A leucine in a loop of Protein TusB is the landmark of this site, and the starting nanobody's side chains gather around it.

The target, TusB: MSTLHIFSKPLAYYDSTQLENIIKDTDKVLLVGDACYAAKQYMQLNDSLLLLLEDAHARAIKLSLGQTLINYDEFVALTLSTNQSITW

The starting nanobody: AVQLQASGGGFVQPGGSLRLSCAASGFTFSNNNFGWFRQAPGKEREFVSYISLILDSTYYADSVKGRFTISRDNSKNTVYLQMNSLRAEDTATYYCAKIFYFDPSTGTPYYVYWGQGTQVTVSS

This is the structural model for those sequences.
Amino acid sequence: MSTLHIFSKPLAYYDSTQLENIIKDTDKVLLVGDACYAAKQYMQLNDSLLLLLEDAHARAIKLSLGQTLINYDEFVALTLSTNQSITW
Amino acid sequence: AVQLQASGGGFVQPGGSLRLSCAASGFTFSNNNFGWFRQAPGKEREFVSYISLILDSTYYADSVKGRFTISRDNSKNTVYLQMNSLRAEDTATYYCAKIFYFDPSTGTPYYVYWGQGTQVTVSS
């Protein structure tokens, strides 16, 4: 049972306490759009993050070792390989 | 601290086999892409093999295709490189790495974090 959580906004937009209760260790977290700016903060919810390549590059995001870039084709493959996806 | 520790190197005759291991710690192993690179004396470090976090998809440099197999065991946080039919040209220091992005259309890794290497020597 795995969920792909997709975020497009800075972490401060959400209730981080609620997110910590919902996001499981077996889940995956993908940052798209402006959420990429908050990648360091999102590490608090999951110590390994996926960022959409095009969005992270467009924003000149400095990567840390807990982060991995995926392209759009890989994003599609990931949605098909998880049990469900939630866009926040 | 993030660590990538390669082991399993050694001396082997041509045609022989070795299995390299890379223990990873300090991050969630299953959400990461990994690869193997090698550097022979006097040469630049070159790509050997790649394994993706997505469906464990793999990619190999042409020089090792059909002889080497990359795999991963998420329960042990370990990446493996099974090397068969070894040749003198395979002599190198082998490095495991975290690969932040790999472009499968060109076979090109980008944004690579290097682990420590292990020596493989193939000679009669």

Nothing here is measured: the complexes are predicted, and each effect on binding is judged from the computed interface. Numbering runs sequentially along each chain and follows no antibody scheme. Every step mutates the parent, meaning the best binder so far, whose binding loops are CDR1, CDR2 and CDR3.

## Step 1: Asn33 and Lys98

The mutations are asparagine 33 to tyrosine in CDR1 and lysine 98 to methionine in CDR3. Asn33 grazes target Thr68, while Lys98 lies against target Leu65 and hydrogen-bonds to Thr68 and the Gln67 backbone. Does the pair hurt or help predicted binding?

It hurts badly, leaving no reliable pose, and the parent stays. Methionine cannot donate lysine's hydrogen bonds, though crowding by tyrosine could also contribute.

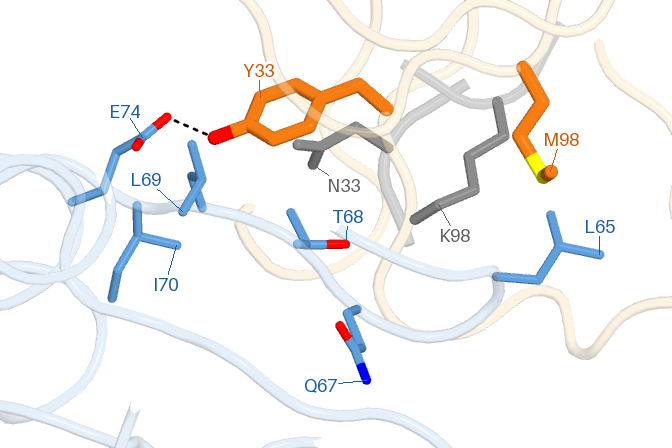
Lysine 98 to methionine and asparagine 33 to tyrosine near target Leu65, Gln67 and Thr68, with old side chains gray, new ones orange and target residues blue. Only one of the repeated predictions is pictured each time, with dashes for its possible hydrogen bonds; the text follows the consensus of the predictions, so the two can differ.

## Step 2: Tyr101 and Tyr113

CDR3 takes tyrosine 101 to isoleucine and tyrosine 113 to glutamate. Tyr101 rests on target Leu53, Leu69 and Asn71, hydrogen-bonding to the last, and Tyr113 covers target Leu65. Is modelled binding stronger or weaker?

Much weaker, so the variant is dropped. It has no dependable placement, plausibly because two rings that cover target leucines disappear together.

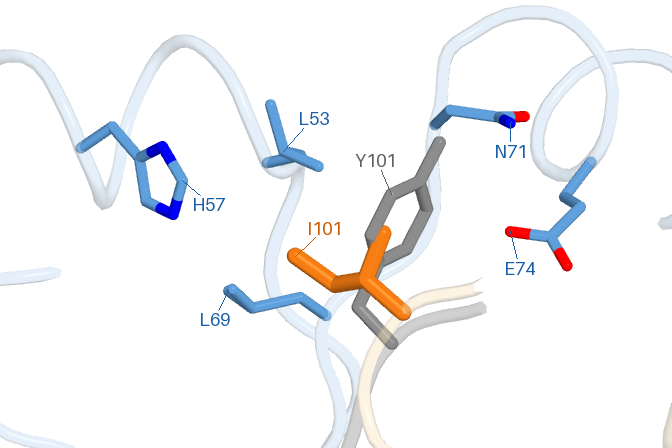
Tyrosine 101 to isoleucine beside target Leu53, Leu69 and Asn71.

## Step 3: Asn31 and Tyr111

In CDR1, Asn31 hydrogen-bonds to target Lys28, touches Ser48 and bonds through its backbone to Thr68. In CDR3, Tyr111 leans on target Leu63 and Leu69. Could asparagine 31 to phenylalanine with tyrosine 111 to glutamate give a tighter hold?

No, the predicted hold stays similar, and the parent is kept. Phe31 presses against target Lys28 and Ser48 without the hydrogen bonds, and Glu111 only skims His57, Leu63 and Leu69. New packing may offset the losses.

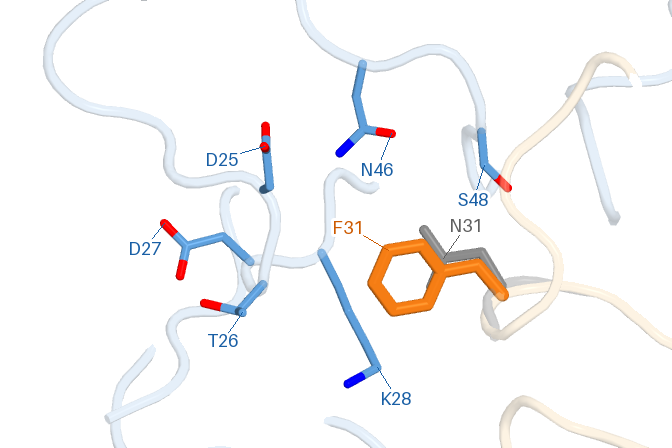
Asparagine 31 to phenylalanine beside target Lys28 and Ser48.

## Step 4: Asn31 and Tyr111 again

Now asparagine 31 to leucine accompanies tyrosine 111 to glutamate, altering the same contacts around target Lys28 and Leu63. Does this hurt or help?

Neither, by prediction, and the parent remains. Leu31 meets target Lys28 and Ser48 and keeps the backbone bond to Thr68. Glu111 scarcely reaches target Leu63, and binder Thr28 loses its packing against Ser48. Both glutamate variants suggest that the Tyr111 ring is dispensable.

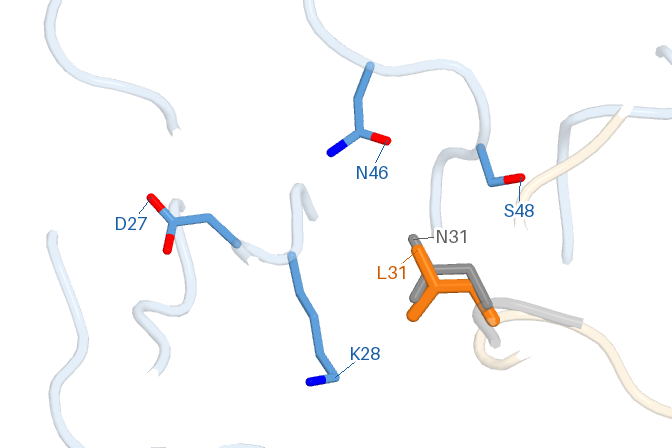
Asparagine 31 to leucine near target Asp27, Lys28 and Ser48.

## Step 5: Asn31 and Asn32

CDR1 takes asparagine 31 to tyrosine and asparagine 32 to arginine. The old side chains hydrogen-bond to target Lys28 and Thr68, respectively. Which word fits the expected binding, stronger or weaker?

Weaker, and neither mutation is kept. Tyr31 touches target Ser48 and bonds to it through its own backbone, while Arg32 reaches the Asp47 and Leu65 backbones and touches Gly66. Both positions lose their bonds to target Thr68, and binder Thr28 and Tyr111 lose some packing. The new contacts apparently cannot compensate.

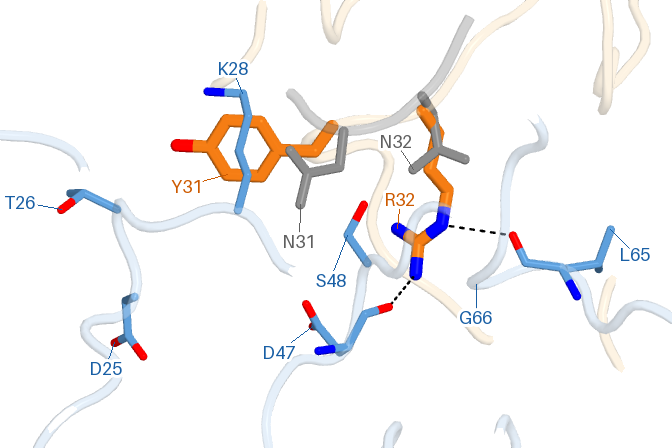
Asparagine 31 to tyrosine and asparagine 32 to arginine near target Lys28, Asp47, Ser48 and Leu65.

## Step 6: Ile54 and Ile99

Ile54 in CDR2 sits against target Glu74, and Ile99 in CDR3 brushes target Thr68. Could isoleucine 54 to asparagine with isoleucine 99 to tyrosine tighten the hold?

No, the computed hold is far looser, and the parent stands. No trustworthy pose emerges, so lost packing at 54 and excess bulk at 99 both remain possible causes.

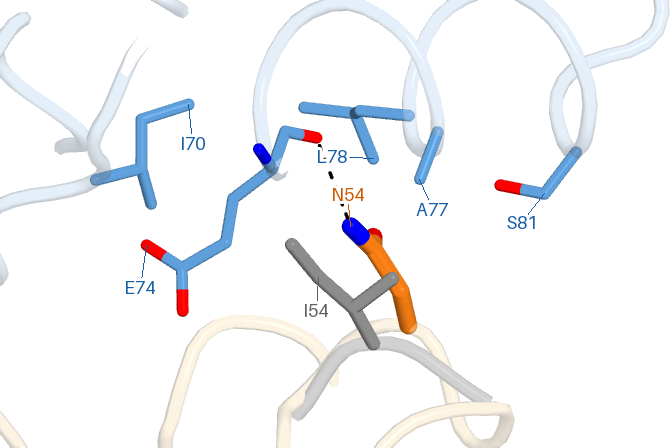
Isoleucine 54 to asparagine near target Glu74, Ala77 and Leu78.

## Step 7: Thr28 and Lys98

Threonine 28 to glutamine comes with lysine 98 to glycine. Thr28 in CDR1 hydrogen-bonds to target Asp47 and touches Ser48, while Lys98 engages target Leu65, Gln67 and Thr68. Is binding hurt or helped?

Predicted binding is hurt, and the variant is set aside. Its pose is uncertain, but glycine has no side chain to replace lysine's contacts, and the longer glutamine may fit poorly.

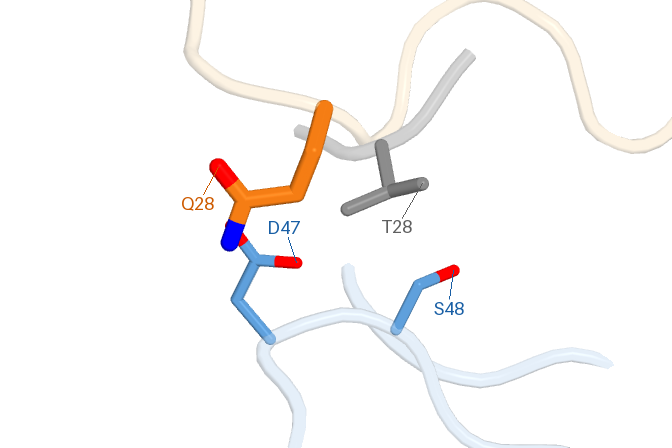
Threonine 28 to glutamine near target Asp47 and Ser48, with the variant laid onto the parent's pose.

## Step 8: Phe100 and Tyr101

Phe100 in CDR3 nestles against target Leu63, Ser64, Leu65 and Gln67, and its backbone bonds to that of Leu69. Tyr101 covers target Leu53, Leu69 and Asn71. With phenylalanine 100 to valine and tyrosine 101 to leucine, is binding stronger or weaker?

Far weaker in the model, with no convincing pose, so the parent continues. Both replacements are hydrophobic, which suggests that this surface also needs the reach or shape of at least one ring.

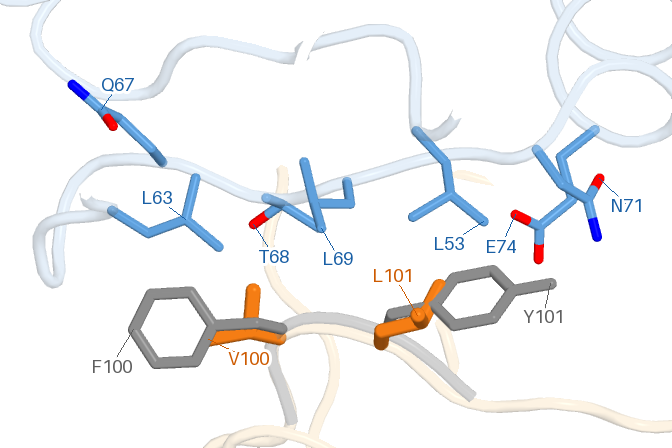
Phenylalanine 100 to valine and tyrosine 101 to leucine near target Leu53, Leu63 and Leu69.

## Step 9: Leu53 and Tyr113

The binder's own Leu53, in CDR2, touches target Thr68, and Tyr113 lies on target Leu65. Could leucine 53 to arginine with tyrosine 113 to tryptophan give a firmer grip?

No, the predicted grip is looser, and the pair is discarded. Trp113 still covers target Leu65, but Arg53 finds no lasting partner, and binder Asn32 loses its bond to Thr68. Reduced contact with that threonine may explain the decline.

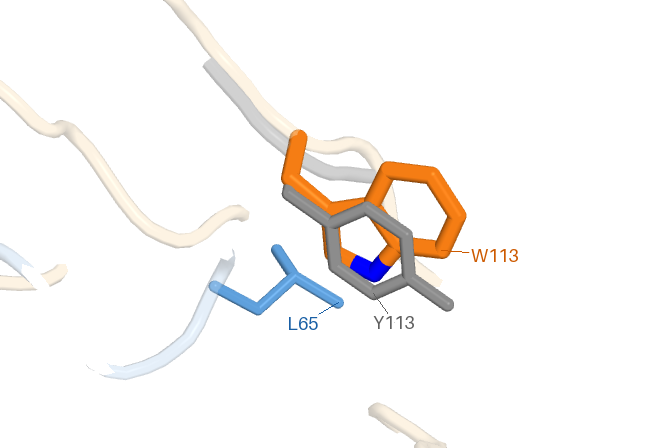
Tyrosine 113 to tryptophan beside target Leu65.

## Step 10: Asn31 and Lys98

Asparagine 31 to leucine returns, now with lysine 98 to arginine. Asn31 bonds to target Lys28, and Lys98 to target Gln67 and Thr68. Does the combination hurt or help?

It severely hurts predicted binding, yields no reliable pose and is dropped. Because Leu31 is tolerated in step 4, suspicion falls on arginine. It keeps the positive charge, but its broad, flat tip may not fit where lysine's small amino group does.

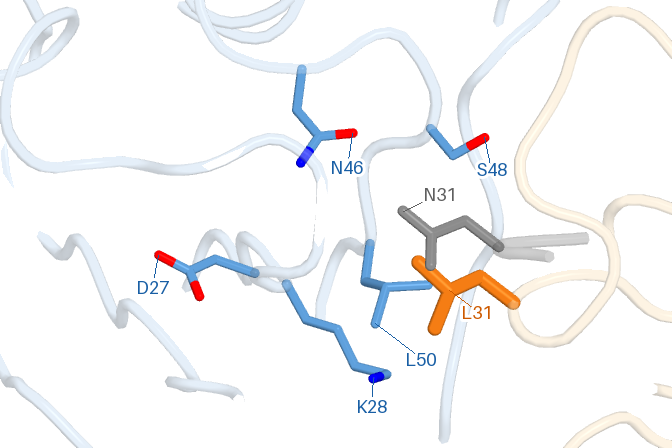
Asparagine 31 to leucine near target Lys28, Ser48 and Leu50.

## Step 11: Ile54 and Phe100

The mutations are isoleucine 54 to tyrosine and phenylalanine 100 to lysine. Ile54 meets target Glu74, and Phe100 fits against the target loop around Leu65. Should we expect stronger or weaker binding?

Much weaker binding is predicted, and the parent stays. The binder cannot be placed with confidence. A charge among the target's leucines is probably costly, though the bulk of Tyr54 may also matter.

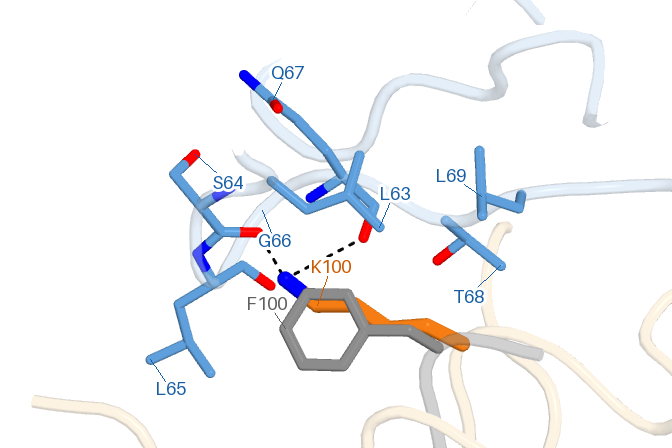
Phenylalanine 100 to lysine beside target Leu63, Ser64 and Leu65.

## Step 12: Leu53 and Tyr101

Binder Leu53 touches target Thr68, while Tyr101 covers target leucines and bonds to Asn71. Could leucine 53 to tyrosine with tyrosine 101 to glutamine tighten the hold?

No, the modelled hold loosens, so neither is retained. Tyr53 only grazes target Lys28, against which binder Asn31 now packs. Gln101 still touches target Leu53 and Leu69 but bonds to His57 instead of Asn71, perhaps a poor exchange for the ring.

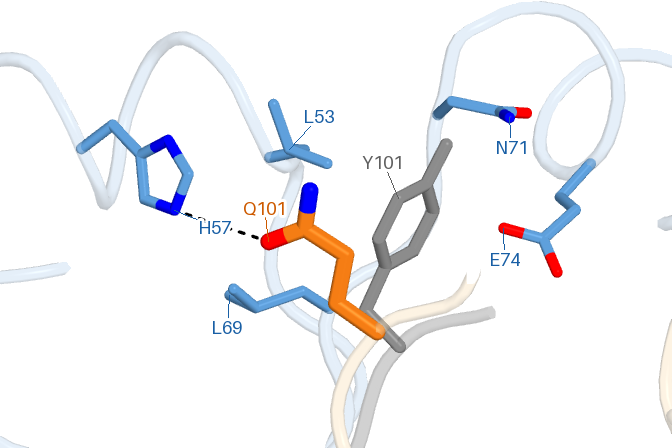
Tyrosine 101 to glutamine among target Leu53, His57, Leu69 and Asn71.

## Step 13: Phe100 and Tyr101 again

Phenylalanine 100 to valine and tyrosine 101 to glutamine replace the rings facing the target's Leu65 loop and Leu69. Does that hurt or help?

It hurts computed binding, and the parent is unchanged. There is no dependable pose to inspect, but as in step 8, smaller side chains probably leave hydrophobic surface uncovered.

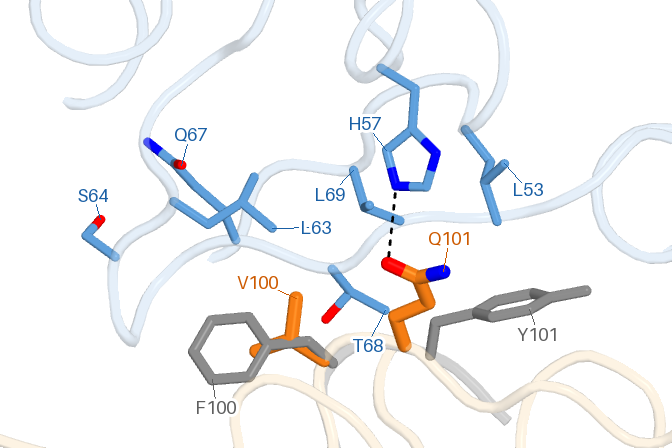
Phenylalanine 100 to valine and tyrosine 101 to glutamine near target Leu53, Leu63 and Leu69.

## Step 14: Leu53 and Tyr110

Leucine 53 to phenylalanine is paired with tyrosine 110 to glutamate. Binder Leu53 rests on target Thr68, while Tyr110 in CDR3 has no consistent partner. Is binding stronger or weaker?

Stronger, by prediction, and this variant becomes the parent. Phe53 settles against target Lys28 and Leu50, and Glu110 lightly touches target Leu53 and His57. The nonpolar ring may suit the leucine and the lysine's hydrocarbon stem, though neither mutation is tested alone.

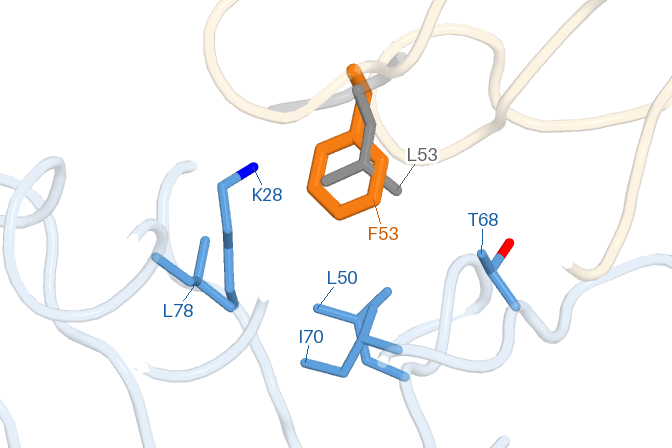
Leucine 53 to phenylalanine near target Lys28, Leu50 and Thr68.

## Step 15: Asn31 and Phe100

In this parent, Asn31 bonds to target Lys28, Ser48 and Thr68, and Phe100 still touches target Leu63, Ser64, Leu65 and Gln67. Could asparagine 31 to tyrosine with phenylalanine 100 to tyrosine give a tighter hold?

No, a looser one is predicted, and the pair is dropped. Tyr31 bonds to the target's Thr26 and Asp27 backbones in place of Lys28 and Ser48. Tyr100 keeps most contacts but loses target Gln67. Either the redirected bonds or the added hydroxyl at 100 could be responsible.

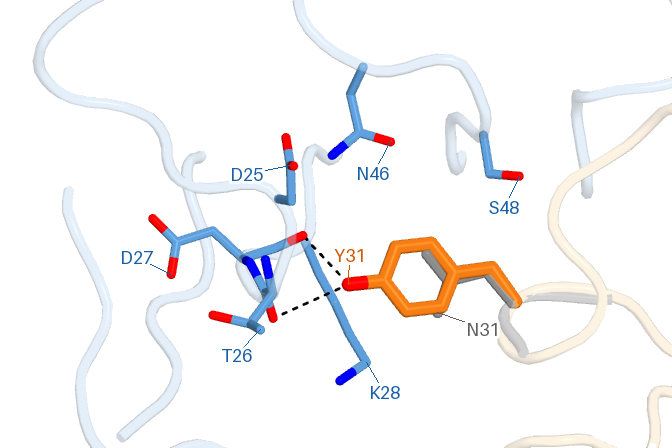
Asparagine 31 to tyrosine near target Thr26, Asp27, Lys28 and Ser48.

## Step 16: Phe53 and Phe100

Phenylalanine 53 to glycine and phenylalanine 100 to methionine replace one ring on target Lys28 and Leu50 and another on the Leu65 loop. Do they hurt or help?

They hurt modelled binding and are not kept. Gly53 makes no stable contact, while Met100 retains target Leu63, Leu65 and the Leu69 backbone bond. Binder Leu55 gains target Glu74, but Lys98 leaves target Leu65 and Tyr101 leaves Asn71. The rings may therefore help seat other binder residues.

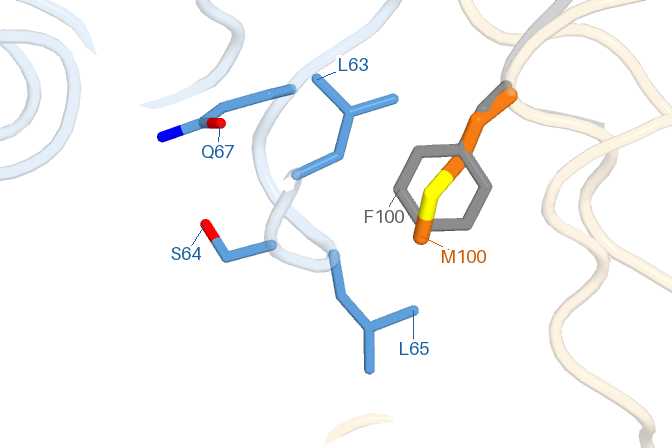
Phenylalanine 100 to methionine beside target Leu63, Ser64, Leu65 and Gln67.

## Step 17: Leu55 and Tyr111

Leu55 in CDR2 just reaches target Ser81, and Tyr111 lies against target Leu63 and Leu69. After leucine 55 to glycine and tyrosine 111 to glutamate, is binding stronger or weaker?

Stronger in the prediction, and both mutations carry forward. Gly55 has no regular partner and Glu111 merely brushes target Leu63, so their own contacts do not explain the gain. Binder Phe53 now reaches target Ile70, perhaps because glycine lets CDR2 settle differently.

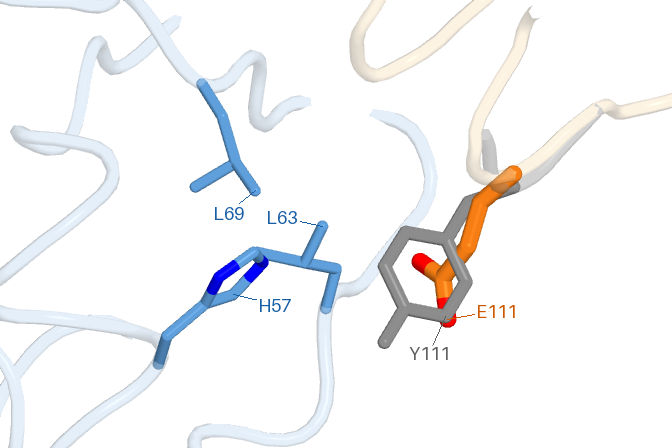
Tyrosine 111 to glutamate near target His57, Leu63 and Leu69.

## Step 18: Asn33 and Ile99

Asn33 hardly touches target Thr68, and Ile99 makes no persistent contact in this parent. Could asparagine 33 to histidine with isoleucine 99 to leucine tighten the hold?

Yes, the predicted hold is tighter, making this the new parent. His33 packs against target Thr68 and bonds to the Leu69 backbone, while Leu99 skims Thr68. Binder Ser30 gains a bond to target Lys28 and binder Tyr50 one to Glu74, where Phe53 takes over packing from Ile54. Histidine plausibly offers useful reach and polarity, though Leu99 may share the credit.

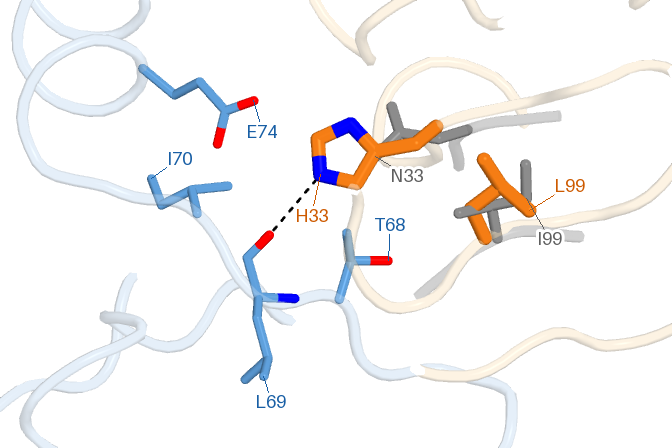
Asparagine 33 to histidine and isoleucine 99 to leucine near target Thr68, Leu69 and Glu74.

## Step 19: Pro104 and Tyr113

CDR3 takes proline 104 to alanine and tyrosine 113 to serine. Pro104 grazes target Asn71, and Tyr113 covers target Leu65. Does this hurt or help?

It hurts predicted binding, and the parent stays. Ala104 has no lasting contact, and Ser113 scarcely reaches target Leu65. Uncovering that leucine is a likely cost, and losing proline may also loosen the loop.

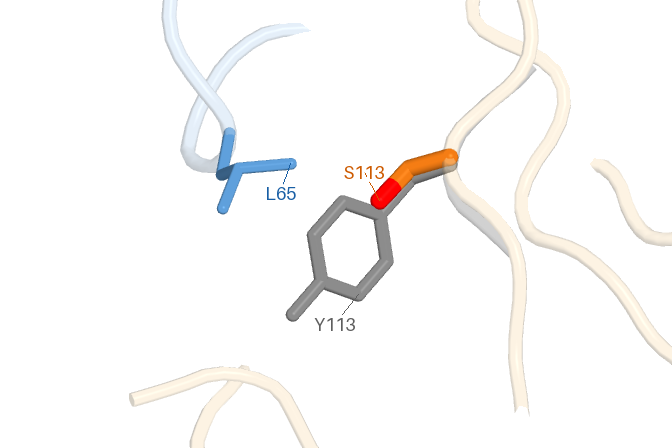
Tyrosine 113 to serine beside target Leu65.

## What the predictions favor

The best design comes from step 18, and its predicted binding is far better than that of the start. It carries Phe53 and Glu110 from step 14, Gly55 and Glu111 from step 17, and His33 and Leu99 from step 18. Its interface is modelled with confidence.

Its sequence: AVQLQASGGGFVQPGGSLRLSCAASGFTFSNNHFGWFRQAPGKEREFVSYISFIGDSTYYADSVKGRFTISRDNSKNTVYLQMNSLRAEDTATYYCAKLFYFDPSTGTPEEVYWGQGTQVTVSS

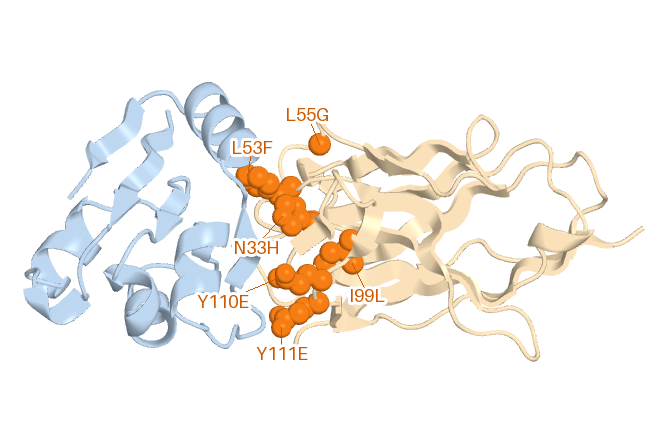
The final complex, with the target pale blue, the binder pale orange and side chains that differ from the start as orange spheres.

The predictions favor aromatic cover for TusB's leucines. Binder Phe100 lies on target Leu63 and Leu65, Tyr101 on target Leu53 and Leu69, and Tyr113 on target Leu65. In CDR2, the nonpolar ring of Phe53 spans target Leu50, Ile70, Glu74 and Leu78, with a flexible glycine nearby at binder position 55.

They also favor well-placed hydrogen bonds along the target strand from Gln67 to Leu69. These come from the side chains of binder Asn32, His33 and Lys98 and the backbones of Asn31 and Phe100. Glutamate suits binder position 110, where it ultimately bonds to target His57, and is accepted at 111. Position 31 appears to tolerate leucine or phenylalanine.

Because the mutations come in pairs, the cautions are inferences. The predictions argue against replacing binder Lys98, even with arginine, and against shrinking or charging the rings at 100, 101 and 113. They also disfavor the variants with tyrosine at 31, 33, 53, 54, 99 or 100, so an added ring seems useful only where its size and polarity match the surface it meets.